# Fitting a nanobody to the RNA polymerase omega subunit

How does a binder grip a surface rich in charge? This site on the omega subunit of DNA-directed RNA polymerase from Pseudomonadota mixes acidic side chains, some basic ones, loop backbone and small nonpolar patches. Polar groups buried there give up water and need new partners.

Target sequence: MARVTVEDCLDNLENRFELVMVASKRARQLAVGGKDAKVEWENDKPTVVALREISAGLIDRSVLEDAEEF

Starting nanobody: QVQLVESGGGLVQAGGSLRLSCTASGYSLSIFNMAWYRQAPGKERELVAAIGRTGVAVYADSVKGRFTISRDNTKNTVSLQMDSLKPEDTAVYYCNARLFIRGNWRPEEFWGQGTQVTVSS

Predicted starting complex, target first:
């Protein structure tokens, strides 16, 4: 049972394809890329944290421009 | 042009409460993802809380359980209820609005002038 829905995230992104790309990139940044979460973790997995960030408008498509360190 | 105005800051004793408000002129806040940031002297500006257009609220770990962000689109306001305040919460608090525009690579972002919150021990 998710505290955030796909529709909450899609309100801030172009489409479902972009959501998968942005959420995946951000989740990797949080899990192995050395980036700090903008929100509390609440014992959530990195993908759920990324979705919460997106739904609140804190993370957008520009994350795709970030360099991949791994 | 979006103009954000914060109010409700002030001096309060530790353990006390304050409620910050953010309003806008010229635009309905319902089109924005809204957030509160704060900046203490000598520190970087940090996120406190954010609320998406659909009402999803998120919080920094340091304030979870003590602060509540809310929006009231009929009054065109976003508020931050701050309870159980600590001296560490002393900072200038800024209202932030981000506008997602389909087709634009980056959202437009707007900031208020800030309101001082001081928590004495």

Numbering runs sequentially along each chain, not by an antibody scheme. Every structure here is modeled, so every effect on binding is a prediction. Each design alters the best nanobody so far, the incumbent, and is compared with it.

## Y59D and R98S

Binder Y59, in CDR2, forms a backbone-to-backbone hydrogen bond with target E40. R98, in CDR3, hydrogen-bonds to the backbone of target G57 and L58 and forms a salt bridge with D60. Replacing both is predicted to be deleterious, and no reliable pose emerges. Aspartate may repel E40, or serine may be too short to substitute for arginine.

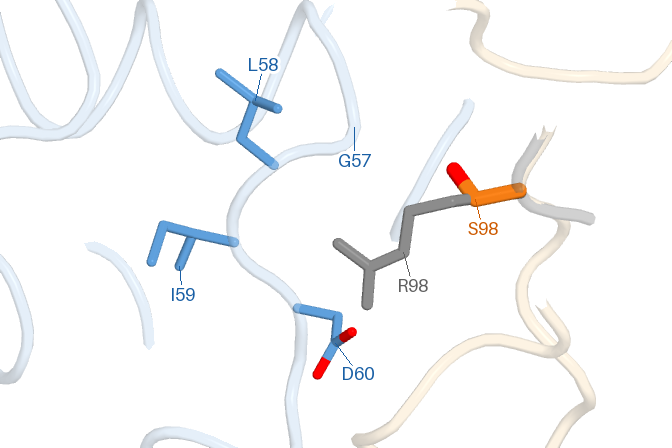
R98S overlaid on the incumbent's pose near target G57, L58 and D60, with the old side chain gray, the new one orange and target residues blue. These views use one predicted model apiece and draw its polar contacts as dashes; the text counts only contacts that most of the models share.

## N104Y and W105T

In CDR3, N104 grazes target E14 and R61, while W105 lies against R61, S62 and E65 and hydrogen-bonds to E65. The pair is predicted to be neutral, so the incumbent stays. Both new side chains only brush the target, suggesting that the large tryptophan ring is dispensable.

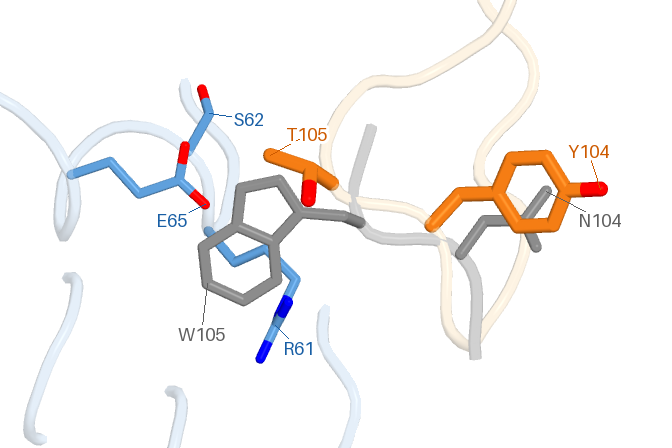
N104Y and W105T beside target R61, S62 and E65.

## G52I and W105N

G52, in CDR2, sits at the edge of contact with target S55 and A56; W105 covers R61, S62 and E65. This design is a predicted loss and cannot be placed with confidence. Since position 105 has already accepted a small polar residue, crowding by isoleucine is the likelier cause.

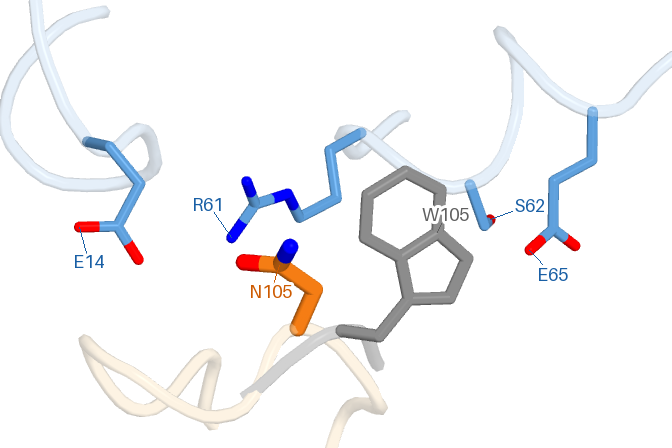
W105N superimposed on the incumbent's pose, with target E14, R61, S62 and E65.

## Y59V

Binder Y59 holds target E40 through its backbone. Valine is predicted to be neutral and is not adopted. It barely reaches E40, so neither that hydrogen bond nor the aromatic ring appears essential.

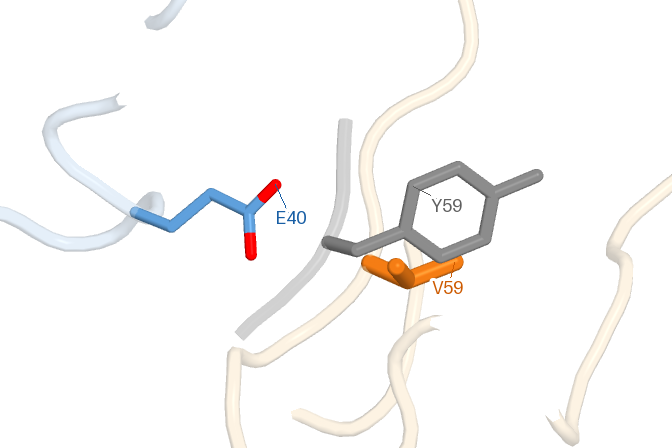
Y59V next to target E40.

## I51V

I51, in CDR2, makes only glancing contact with target A56. The prediction is neutral, leaving the incumbent in place. Valine skims A56 too, so the missing methyl group probably contributes little.

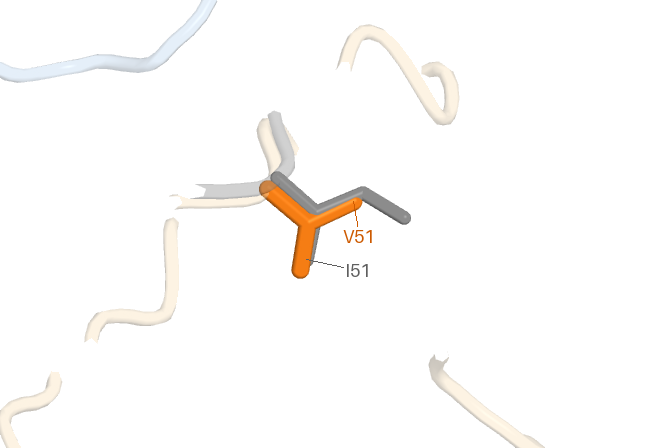
I51V, with no target residue near enough to draw.

## G52H

Binder G52, just within reach of target S55 and A56, now changes alone. Histidine is predicted to be deleterious, and the model finds no dependable pose. The ring probably needs room that this close approach to the target helix does not offer.

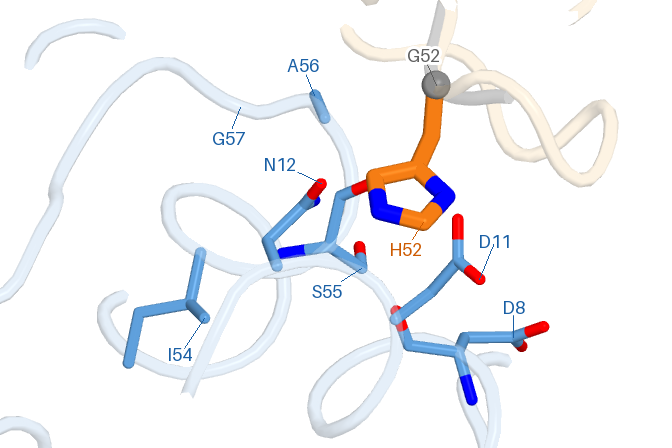
G52H laid onto the incumbent's pose among target D8, N12, S55 and A56.

## V56M and R102M

V56, in CDR2, rests on target D8 and S55, and R102, in CDR3, hydrogen-bonds to the backbone of L13 and E14. The result is a predicted loss, with the binding pose uncertain. Methionine cannot reproduce arginine's side-chain hydrogen bonds, although either replacement could be responsible.

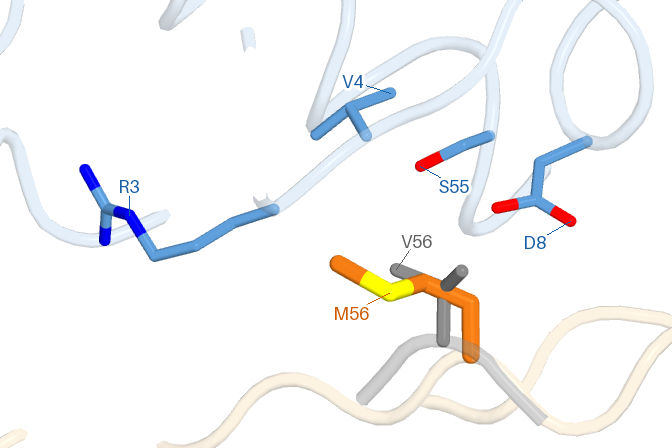
V56M near target R3, V4, D8 and S55.

## Y59Q and N104R

Binder Y59 pairs with the backbone of target E40, and N104 lightly touches E14 and R61. Together the replacements are predicted to be beneficial, and this design becomes the incumbent. Q59 keeps the E40 bond, while the backbone of R104 gains one to R61. That bond may outweigh the packing that framework D61 and K64 lose against E40, but neither replacement is tested alone.

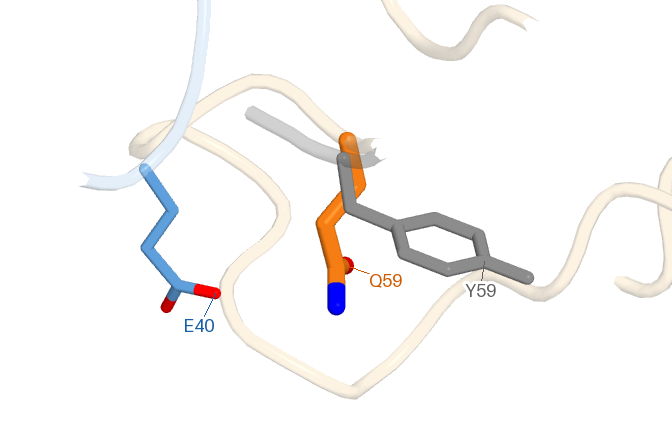
Y59Q beside target E40.

## T54S and V56I

In CDR2, T54 hydrogen-bonds to target D8 and touches both D8 and D11; V56 contacts D8 and S55. A predicted gain carries both replacements forward. Serine keeps the D8 bond but leaves D11, and isoleucine has the same partners as valine. Binder R53 also loses its salt bridge to D11, so the contacts do not readily explain the improvement.

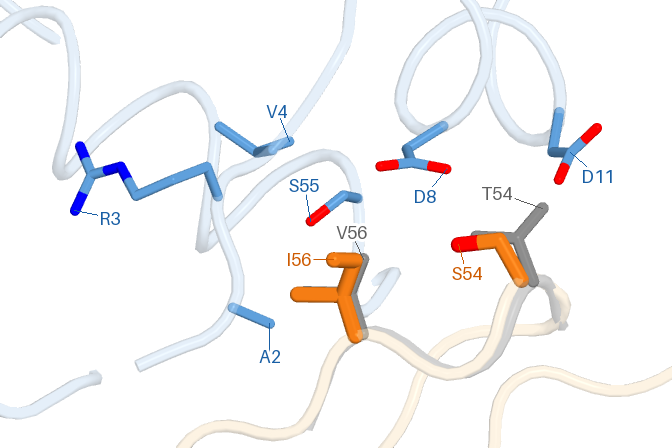
T54S and V56I with target V4, D8, D11 and S55.

## G52S and R102K

Binder G52 borders target S55 and A56. R102 bonds to the backbone of L13 and E14 and, in this incumbent, also packs against E14 and forms a salt bridge with it. The design is a large predicted loss. Lysine gives up the L13 bond and the salt bridge. Serine presses on A56, displacing binder N33 from it, and Q59 loses its bond to E40. Either change could be at fault.

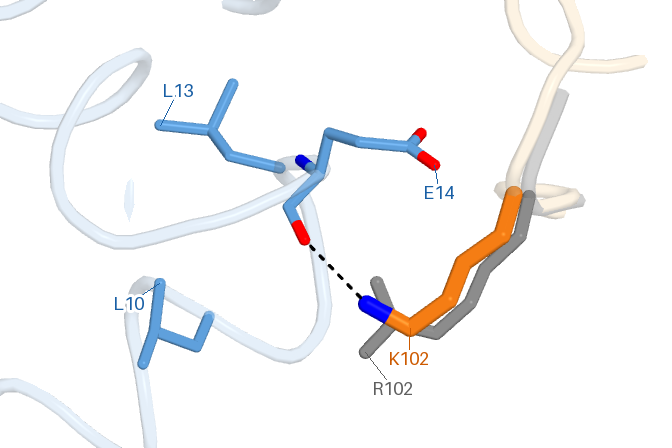
R102K near target L10, L13 and E14.

## G52S and W105L

Binder G52 again starts beside target S55 and A56, while W105 contacts R61 and hydrogen-bonds to E65. This combination is predicted to be deleterious. Leucine settles against S62 and E65 without a hydrogen bond. Serine once more takes N33's contact with A56, which casts suspicion on position 52.

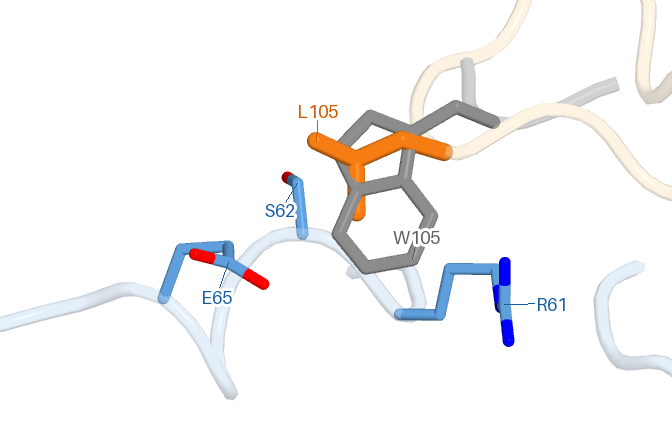
W105L with target R61, S62 and E65.

## G52Q

Here glutamine alone replaces binder G52, which scarcely touches target S55 and A56. It is predicted to be strongly deleterious, yielding no trustworthy pose. Even a flexible polar side chain seems unable to fit.

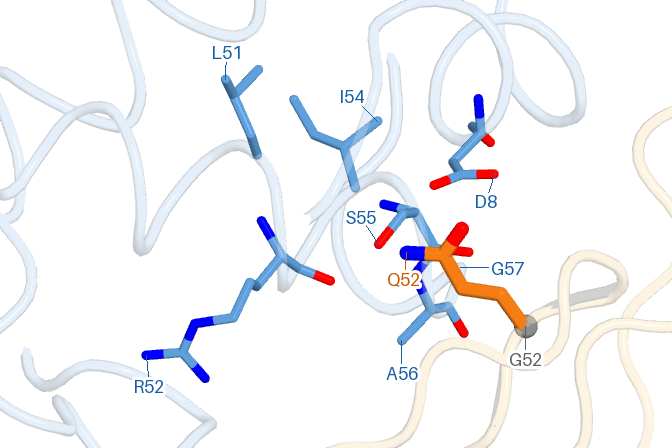
G52Q overlaid on the incumbent's pose near target D8, I54, S55 and A56.

## G52S

This design isolates serine at binder G52, next to target S55 and A56. The predicted loss is large. Serine contacts A56, but binder N33, S54 and I56 lose their packing on A56, D8 and S55, respectively. Even a small side chain may wedge the surfaces apart, or the loop may need a conformation that favors glycine. Serine alone could thus account for both earlier losses that included it.

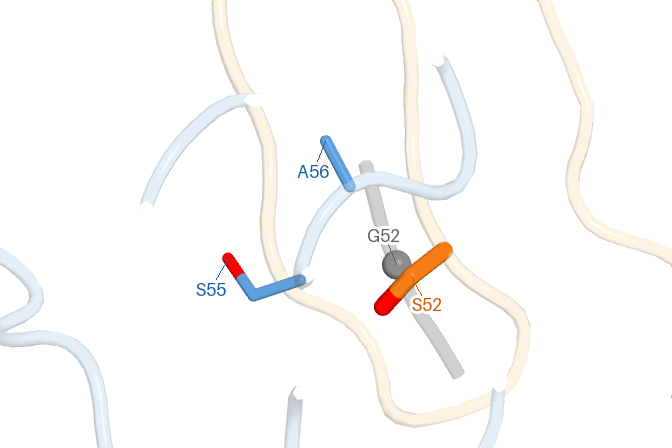
G52S against target S55 and A56.

## A57P and W105L

Binder A57, in CDR2, has no lasting target contact; W105 lies on target R61 and E65 and hydrogen-bonds to the latter. The pair is predicted to be beneficial and becomes the incumbent. L105 packs against S62 and E65, and neighboring R106 gains packing on S62. Proline makes no steady contact, while S54 loses its D8 bond and I56 leaves D8 and S55. Proline may reshape CDR2, or leucine may fit the helix better; their effects cannot be separated.

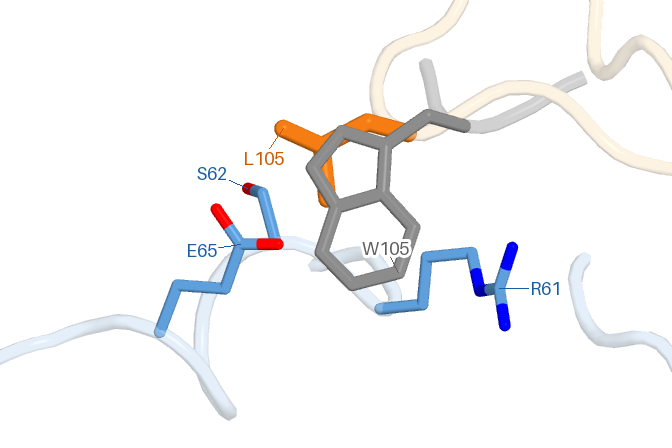
W105L alongside target R61, S62 and E65.

## P107L

P107, in CDR3, sits against target D60. Leucine brings a predicted gain and is kept. It packs on both G57 and D60, and its backbone hydrogen-bonds to D60. Unlike proline, leucine has a backbone NH to donate, which plausibly explains the new bond. Elsewhere, binder I56 reaches V4 and F100 reaches D11.

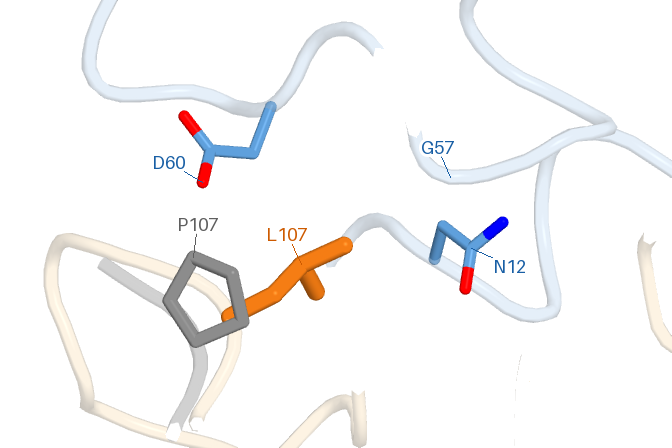
P107L near target N12, G57 and D60.

## G103I and R106L

In CDR3, the backbone of G103 hydrogen-bonds to target E14, and R106 touches and hydrogen-bonds to S62. These replacements are predicted to be strongly deleterious, so the incumbent stands. Neither new residue keeps a steady contact, R102 loses its E14 salt bridge, and L105 shifts from S62 to E14. The loop appears to rearrange, perhaps from losing glycine's flexibility, arginine's polar anchor, or both.

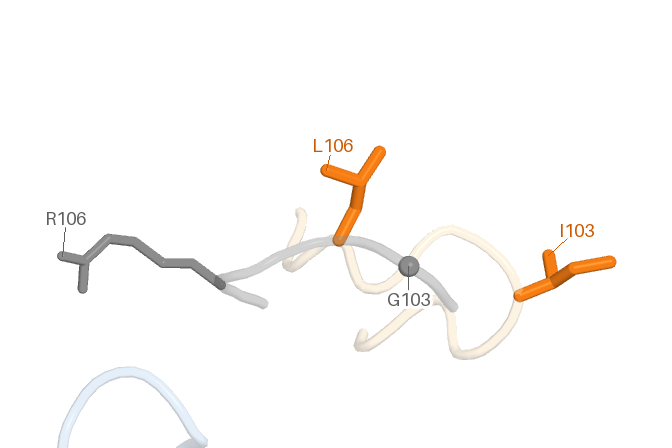
G103I and R106L, with the earlier binder laid onto the new pose and no target residue close enough to draw.

## What the target wants from a binder

The best design carries T54S, V56I, A57P, Y59Q, N104R, W105L and P107L. It is a large predicted gain over the start, with a confidently modeled interface.

Final nanobody: QVQLVESGGGLVQAGGSLRLSCTASGYSLSIFNMAWYRQAPGKERELVAAIGRSGIPVQADSVKGRFTISRDNTKNTVSLQMDSLKPEDTAVYYCNARLFIRGRLRLEEFWGQGTQVTVSS

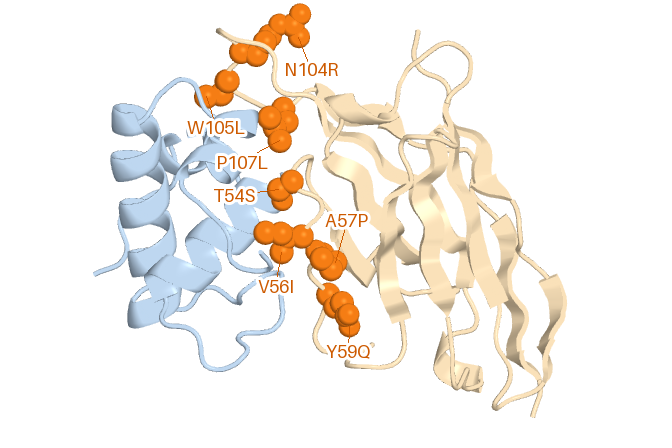
The final complex, with the target pale blue, the binder pale orange and replaced side chains as orange spheres.

The predictions favor a CDR3 that combines backbone hydrogen bonds with nonpolar packing. Binder F100 covers target D11 through E14, while R102 and G103 hold E14. R104 and R106 bond to R61 and S62, and leucine at 105 packs on S62 and E65. Leucine at 107, against G57 and D60, is the only improvement traced to a single replacement.

Elsewhere, binder N33 bonds to target N12, L47 and A50 cover L58, and I56 and V58 meet V4 and V39. Small, polar S54 lies on D8, and Q59 pairs with the backbone of E40. Positions 51, 59, 104 and 105 tolerate some variation.

Above all, the predictions favor glycine at 52, where every side chain tried accompanies a loss. With less certainty, because those replacements come in pairs, they argue against aspartate at 59, methionine at 56, bulk at 103, and removing arginine from 98, 102 or 106.